The target was the host attachment protein of a Pseudomonadota bacterium.

Target sequence: MKSPRTWIVIVDAHAARFFERLAPGSSVVERPELALTAPPRAPERGRAPRVQESVGPARHRIEARTPPRVAHERAFLEKVAQQLGSYAEADAFDQIIISAPARAAGLLKPALPRAVNAKLKDVWIKDLVHEGAPDIERRLNDR

Starting nanobody, numbered sequentially along the chain: QVQLQESGGGLVQPGGSLRLSCAASGTNLEESVVGWYRQAPGKERELVASIIIIALAKYAESVEGRFTISRDNVKNTLYLQMNSLKPEDTAMYYCRDFFTQSWGQGTQVTVSS

Backbone model:
């Protein structure tokens, strides 16, 4: 019986880093060639609306819209989800663990394709984007 | 428009070798996840080999050690070298680009004893 290959993908709103464990008990190795980085975002207006701007509908958005920063982050995380789907379908891994801080996880999880969810072992709601392979390995071993 | 064209199939005796090619246009295989599937009569299509990116390749257990997937980035062409062919390798072989979800038309491989 072939031991499962596990991917550990560390995601935040700006980057995704990929780690691989070939079998239970093996070392964790980073795969930097798989890394994803969000493209730069155009500057946004930073000024908050004023109270007296309630005159007429021309000054207010008719519907609630995702703020530009969040829309940009959602687009990146949807791309991450799509690429994870392609990797899952190509049998790149047998199991996947995804780490993301709460807001990024909230944007990423609904976008995950069925192929990814079928192999999803765990989701860590933590910001681990700066951790290295030894730290990731230690977390896997604490289970 | 993404187009994938397989070639190199044919009739071969058990123990023989074939090299399949998949020429791509409208997509850059170097920047994608690509692979080969096969479908024998009456069976579901199955993944045979894939290149996840640059240097990482995966194989089905049934073909490991006998088949080699490779990619020529200058020609934008995916290959499958099939050695030590067996009758159970008889199938229609398809190239796939996973990012664009594109398929080729397939090329028939028949291994007759």
């Amino acid at each position: 019986m072939k031991s499962p290959r596990t991917w550990i993908v560390i995601v935040d709103a700006h980057a995704a880093r990929f780690f691989e464990r070939l079998a239970p008990g093996s070392s964790v190795v980073e795969r930097p060639e798989l890394a994803l980085t969000a493209p730069p975002r155009a500057p946004e207006r930073g000024r908050a609306p004023r109270v007296q701007e309630s005159v007429g509908p021309a000054r207010h958005r008719i519907e609630a819209r995702t703020p530009p920063r969040v829309a940009h982050e959602r687009a990146f995380l949807e791309k991450v989800a799509q690429q994870l789907g392609s990797y899952a379908e190509a049998d790149a891994f047998d199991q996947i663990i995804i780490s993301a801080p709460a807001r990024a996880a909230g944007l990423l999880k609904p976008a995950l394709p069925r192929a990814v969810n079928a192999k999803l072992k765990d989701v860590w709601i933590k910001d681990l984007v700066h951790e290295g392979a030894p730290d990731i390995e230690r977390r896997l071993n604490d289970r | 428009q993404v187009q994938l064209q397989e070639s190199g199939g044919g009739l071969v005796q058990p123990g023989g070798s074939l090299r399949l090619s998949c020429a791509a246009s409208g997509t850059n295989l170097e920047e994608s996840v690509v692979g080969w599937y096969r479908q024998a009569p009456g069976k579901e299509r199955e993944l045979v080999a894939s290149i996840i990116i640059i240097a990482l390749a995966k194989y089905a257990e049934s073909v490991e050690g006998r088949f080699t997937i490779s990619r020529d980035n200058v020609k934008n062409t995916l290959y499958l070298q099939m050695n030590s062919l067996k009758p159970e390798d008889t199938a229609m072989y398809y190239c796939r680009d996973f990012f664009t979800q594109s398929w080729g038309q397939g090329t028939q491989v028949t291994v007759s004893s």

Every structure and binding outcome here came from computational prediction, and none was measured.

## Variant 1: S32T and K58R

Modeling suggested that, upon S32T and K58R, the binder gained affinity for the target. Position 32, in CDR1, made no lasting contact with either side chain. In CDR2, K58 had rested against the target's D91, close to the positive charge of R5. Arginine stayed near that charge, but packed against R5 and formed a salt bridge with the target's E20. Its broad guanidinium group can stack on another arginine, which may have helped, though the two mutations were not tested apart. Both were kept, and this variant became the incumbent.

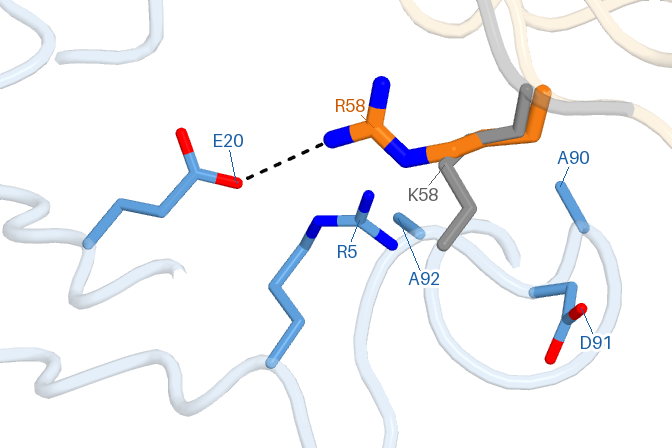
K58R beside the target's R5, E20 and D91, with the old side chain in gray, the new one in orange and target residues in blue. Only one of the repeated predictions is pictured each time, with dashes for its possible hydrogen bonds; the text counts only contacts that most of the models share.

## Variant 2: S50W and F99L

With S50W and F99L in place, the binder was predicted to bind far worse. S50, in CDR2, had hydrogen-bonded to the backbone of the target's A90, while F99, in CDR3, had lain against Q83, S86 and Y87 on a target helix. The variant could not be placed reliably on the target. Tryptophan may have been too bulky for the serine's spot, and leucine offered less surface than phenylalanine. Neither was kept.

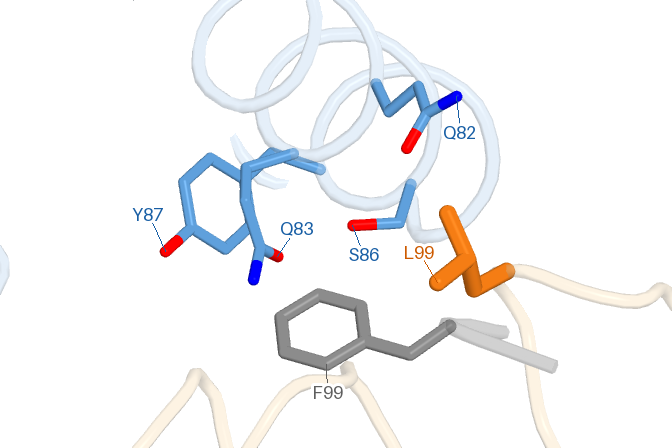
F99L near the target's Q83, S86 and Y87.

## Variant 3: L56S and R58K

Upon L56S and R58K, the modeled complex formed far less readily. In CDR2, serine lost the leucine's packing against the target's R31. Lysine gave up the E20 bridge and the packing on R5, yet remained near R5's charge, so it plausibly paid for repulsion without compensation. The binder's I52 also left the target's A90. The blame could not be divided, and the incumbent stood.

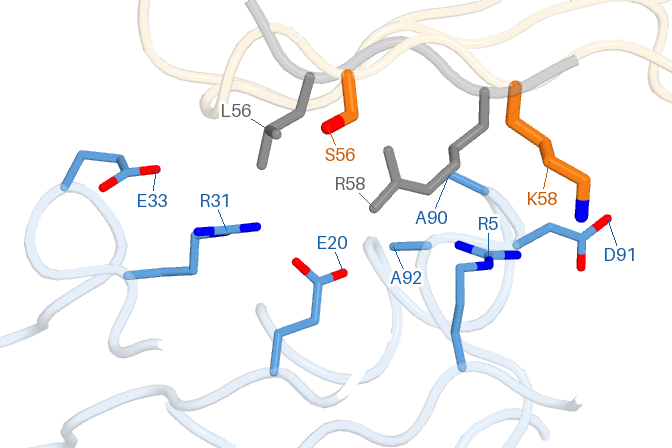
R58K and L56S with the target's R5, E20 and R31.

## Variant 4: R58N and R96H

R58N with R96H lowered the predicted affinity. Asparagine hydrogen-bonded to the target's R5 and touched D91, but the E20 bridge was gone. In CDR3, R96 had formed a salt bridge with the target's E89, which the shorter, mostly neutral histidine did not maintain. The binder's Q101 picked up a hydrogen bond to E89, while its L47 and I52 lost packing on D91 and A90, respectively. The new hydrogen bonds apparently fell short of replacing what was lost, and both arginines stayed.

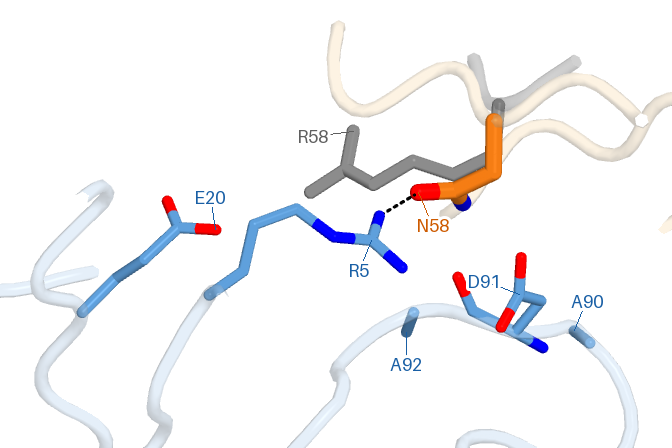
R58N among the target's R5, E20 and D91.

## Variant 5: I54R and A57I

Carrying I54R and A57I, both in CDR2, the binder was expected to bind better. I54 had packed against the target's E33, whereas arginine only grazed it, and position 57 had no stable contact before or after. These contacts did not explain the gain, although a positive charge near a glutamate could be favorable. Both mutations passed into the new incumbent.

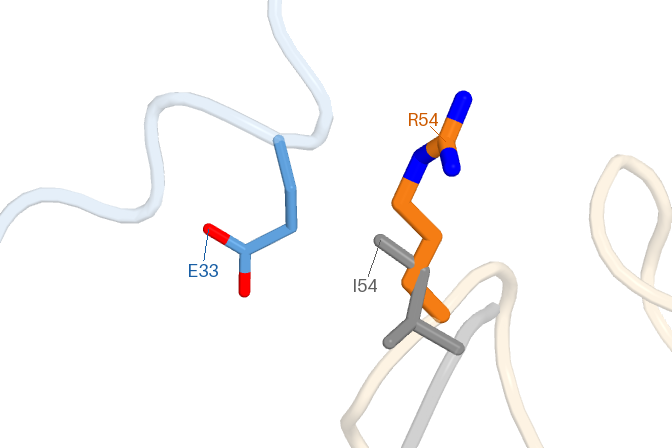
I54R next to the target's E33.

## Variant 6: V33E and R96K

Upon V33E and R96K, the complex was predicted to form far less readily. The binder's V33, in CDR1, had packed against the target's Y87, and R96 had paired with E89. No dependable binding geometry emerged. A glutamate in place of a hydrophobic contact may have been costly to bury, and lysine, though still positive, has fewer ways to hydrogen-bond to a carboxylate. Both were dropped.

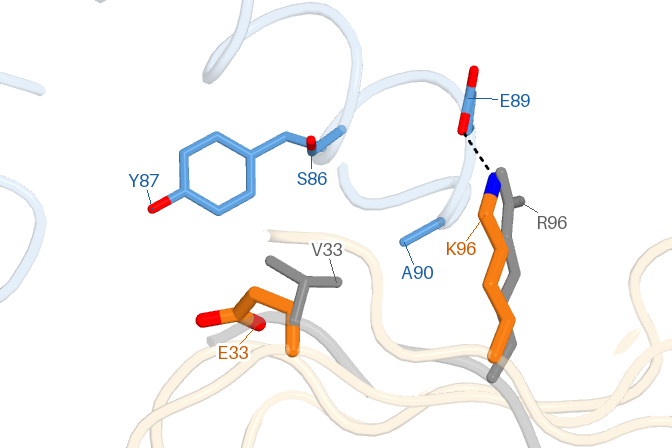
V33E and R96K facing the target's Y87 and E89.

## Variant 7: R54P and L56I

Modeling suggested that, upon R54P and L56I, the binder roughly retained its affinity. Proline packed on the target's E33, which arginine had scarcely reached. L56 had touched the target's W7 and R31, but isoleucine kept only R31, and the binder's I53 lost contact with L34. Small gains and losses may have canceled, and a positive charge at 54 seemed dispensable. The incumbent was unchanged.

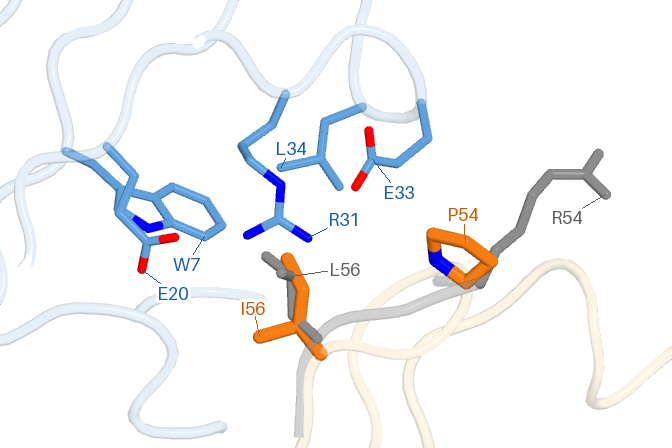
L56I and R54P near the target's W7, R31 and E33.

## Variant 8: S50R and F98R

With S50R and F98R, predicted binding was much weaker. F98, in CDR3, had packed against the target's E89 and A90 and made a backbone hydrogen bond to S86, while S50 had bonded to A90's backbone. The variant's placement was uncertain. Despite the acidic residues nearby, two long, charged side chains probably fitted poorly against this closely contacted helix. Neither was carried forward.

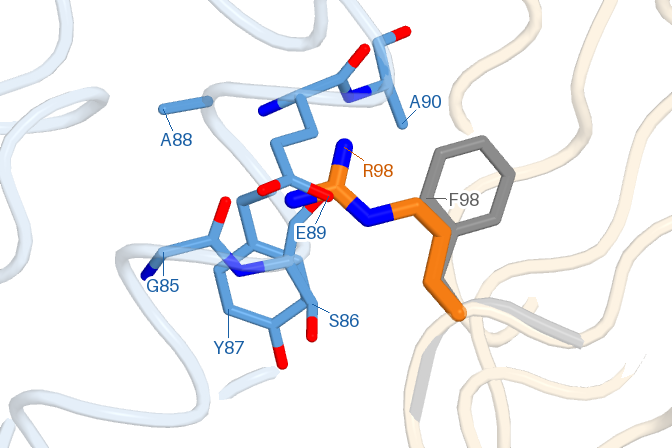
F98R, laid onto the incumbent's pose, by the target's S86, E89 and A90.

## Variant 9: T32N and R58K

Upon T32N and R58K, the computed complex formed much less readily. Position 32 again had no lasting contact. In this incumbent, R58 packed on the target's R5 and A92, bridged to E20 and hydrogen-bonded to A92's backbone. Lysine managed only a bond to D91's backbone. Elsewhere, the binder's I53 left Y87, its F99 left S86, and its framework E64 lost a salt bridge with K2. Positive charge alone seemed insufficient at 58, although T32N could have contributed. The incumbent remained.

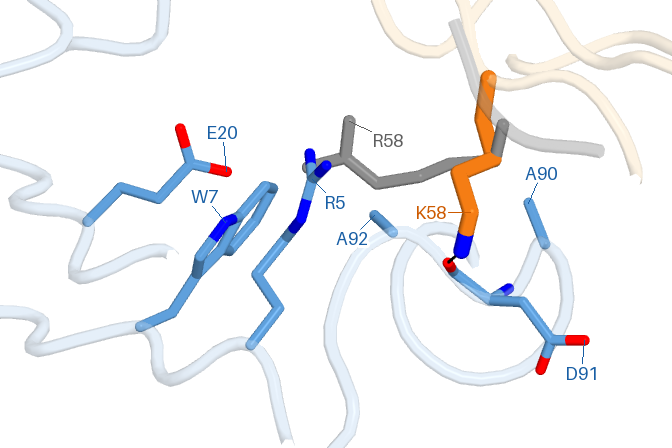
R58K with the target's R5, E20, D91 and A92.

## Variant 10: L56T and F98I

L56T together with F98I sharply reduced the modeled affinity. Threonine lost the leucine's contacts with the target's W7 and R31 and gained none. Isoleucine at 98 packed on the target's S86 and A90, but lacked the E89 contact and the backbone hydrogen bond to S86. Branching close to the backbone may have made it a poor substitute for a flat ring. Both were discarded.

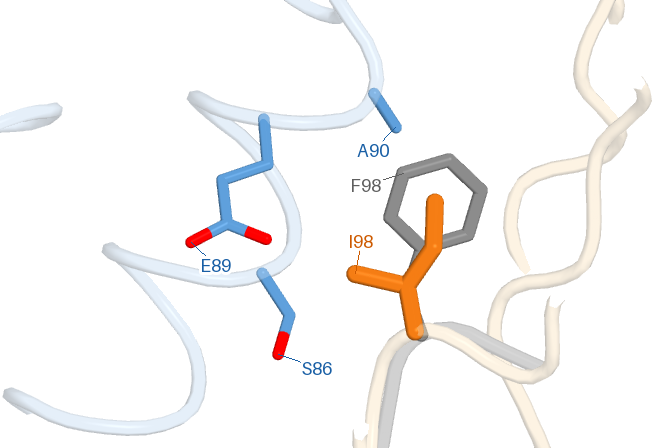
F98I against the target's S86, E89 and A90.

## Variant 11: V33W and S50L

With V33W and S50L in place, the binder was expected to bind far worse. Valine's contact with the target's Y87 and serine's bond to A90 gave way to a model with no trustworthy orientation. Both replacements were larger, and leucine had no hydroxyl to offer, so crowding and a lost hydrogen bond were plausible causes. The incumbent held.

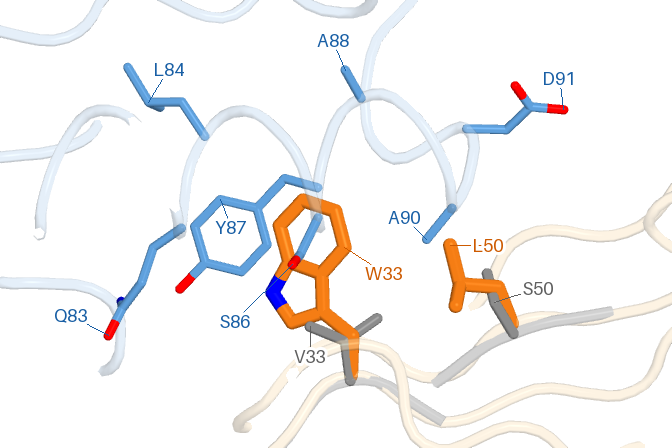
V33W and S50L, laid onto the incumbent's pose, near the target's Y87 and A90.

## Variant 12: I53G and R58W

Upon I53G and R58W, predicted complex formation fell steeply. I53, in CDR2, had packed against the target's L34 and Y87, and glycine left that hydrophobic patch uncovered. Tryptophan packed on and hydrogen-bonded to the target's D91, but reproduced none of arginine's contacts with R5, E20 or A92. Either loss could have mattered, and neither mutation was kept.

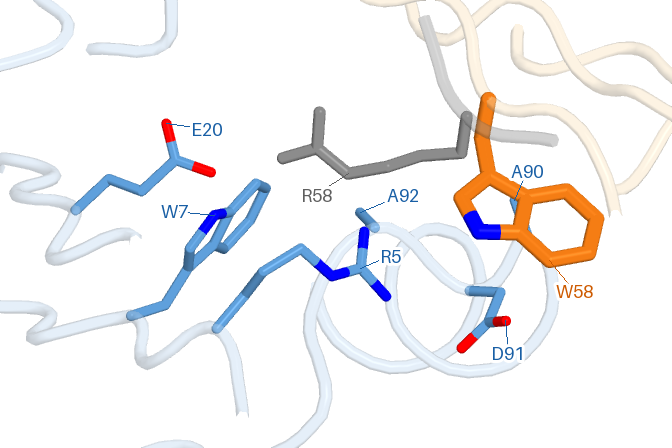
R58W beside the target's R5, E20, D91 and A92.

## Variant 13: L56G and F98L

Modeling indicated that L56G with F98L cost the binder affinity. Glycine lost the target's W7 and R31, although the binder's neighboring A55 gained a contact with L34. Leucine at 98 preserved the backbone hydrogen bond to S86 and packed on S86, E89 and A90. That might explain a milder drop than in the isoleucine variant, but position 56 differed too. The incumbent stayed.

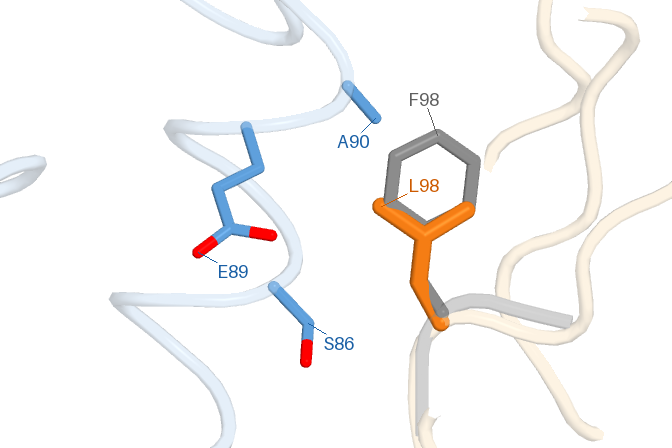
F98L against the target's S86, E89 and A90.

## Variant 14: V33Y and R58P

Bearing V33Y and R58P, the binder was predicted to bind much more weakly. No convincing complex was obtained. Tyrosine put a large ring where valine had met the target's Y87, while proline removed arginine's reach to R5, E20 and A92 and may have distorted the binder's backbone. Both were set aside.

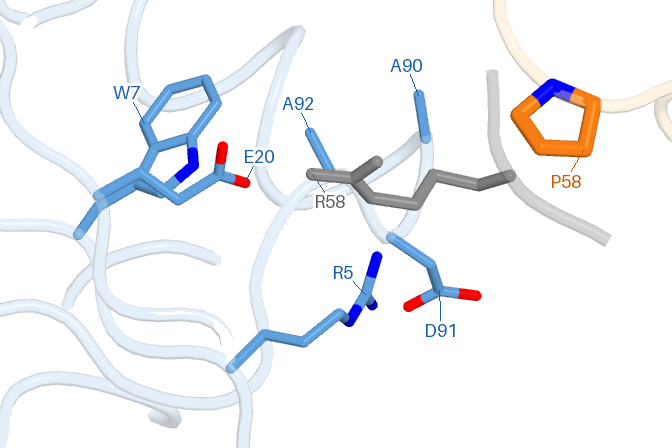
R58P near the target's R5, E20 and A92.

## Variant 15: V33A and L56N

Upon V33A and L56N, the modeled complex formed less readily. Alanine seemed too short to reach the target's Y87, which the binder's I53 also lost. Asparagine exchanged packing on W7 and R31 for a hydrogen bond to the target's R5, and the binder's R58 switched its salt bridge from E20 to D91 and D94. The added polar contacts may not have offset the poorer coverage of Y87. The incumbent was retained.

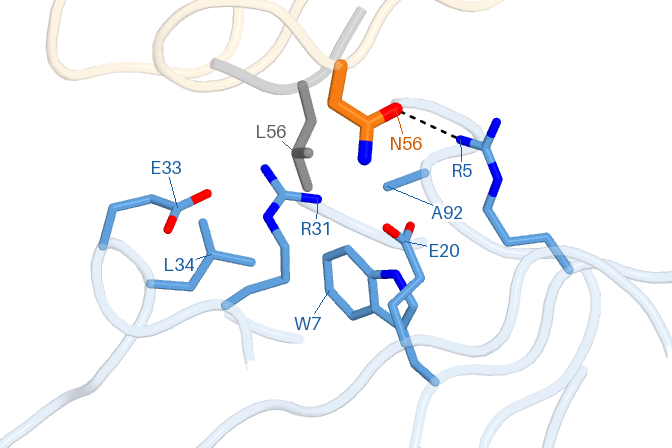
L56N among the target's R5, W7 and R31.

## Variant 16: A55S and L56S

A55S with L56S raised the predicted affinity. In CDR2, A55 had only brushed the target's E33, whereas serine packed on it and hydrogen-bonded to both E33 and R31. S56 gave up W7 and R31 and just skimmed R5, while the binder's R58 lost its E20 bridge. A hydroxyl can both donate and accept hydrogen bonds, which suits this pair of opposite charges, and the new bonds plausibly outweighed the losses. L56S had appeared in a much poorer variant, but with different companions, so its own effect stayed unresolved. Both serines entered the new incumbent.

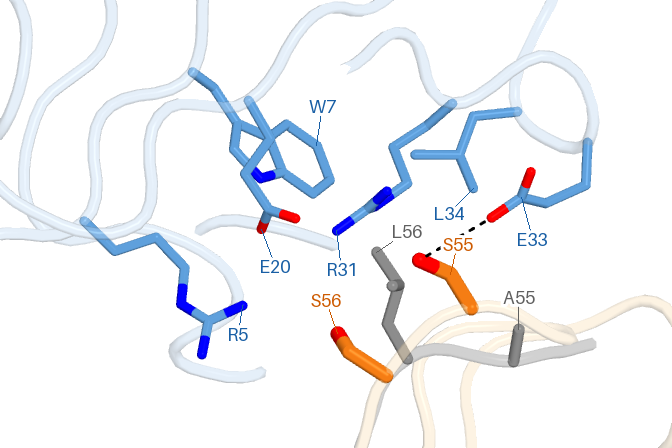
L56S and A55S with the target's R5, R31 and E33.

## Variant 17: I52T and I53F

With I52T and I53F, the binder was expected to bind far worse. In CDR2, I52 had packed on the target's Y87 and A92, and I53 on L34 and Y87. The variant's position on the target could not be established with confidence. Threonine's polarity or phenylalanine's bulk may have spoiled the fit around Y87. Neither was adopted.

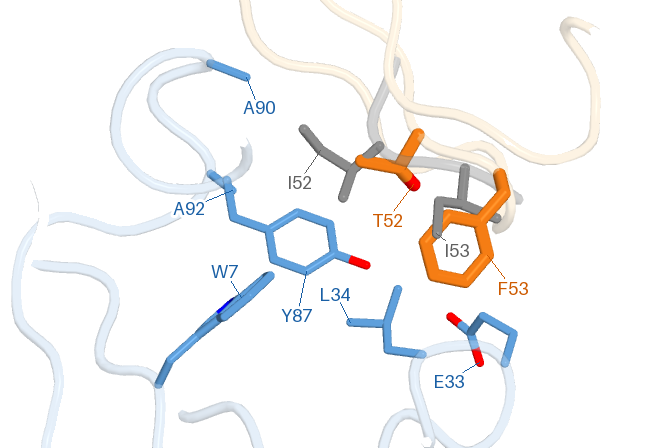
I52T and I53F, laid onto the incumbent's pose, near the target's L34, Y87 and A92.

## What the predictions favored

The best design was variant 16, carrying S32T, I54R, A55S, L56S, A57I and K58R. It had a confidently modeled interface and was predicted to bind far better than the starting nanobody.

Final sequence: QVQLQESGGGLVQPGGSLRLSCAASGTNLEETVVGWYRQAPGKERELVASIIIRSSIRYAESVEGRFTISRDNVKNTLYLQMNSLKPEDTAMYYCRDFFTQSWGQGTQVTVSS

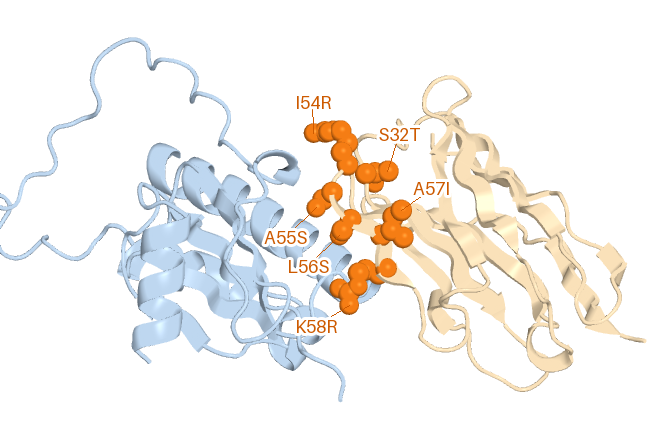
The final complex, with the target in pale blue, the binder in pale orange and side chains that differ from the start as orange spheres.

Because mutations came in pairs, preferences at single positions remained inferences. The predictions favored close hydrophobic coverage of the target helix from Q83 to A90. The binder's V33, I52 and I53 gathered around Y87, while F98, F99 and framework L47 covered the neighboring surface. A small serine at 50 bonded to A90's backbone, and arginine at 96 paired with E89.

Beyond that helix, the predictions favored serine at binder position 55, engaging the target's R31 and E33, and arginine at 58. Every variant that replaced R58 fared worse, yet its E20 bridge proved dispensable. In the final model it packed on R5, D91 and A92 and hydrogen-bonded to the backbone of the last two. Position 54 appeared tolerant, and the outcome at 56 varied with the accompanying mutation.

The changes to avoid, by these predictions, were larger side chains at binder position 50, bulk, charge or truncation at 33, loss of the isoleucines at 52 and 53 or the phenylalanines at 98 and 99, and replacement of the arginines at 58 and 96, even by lysine.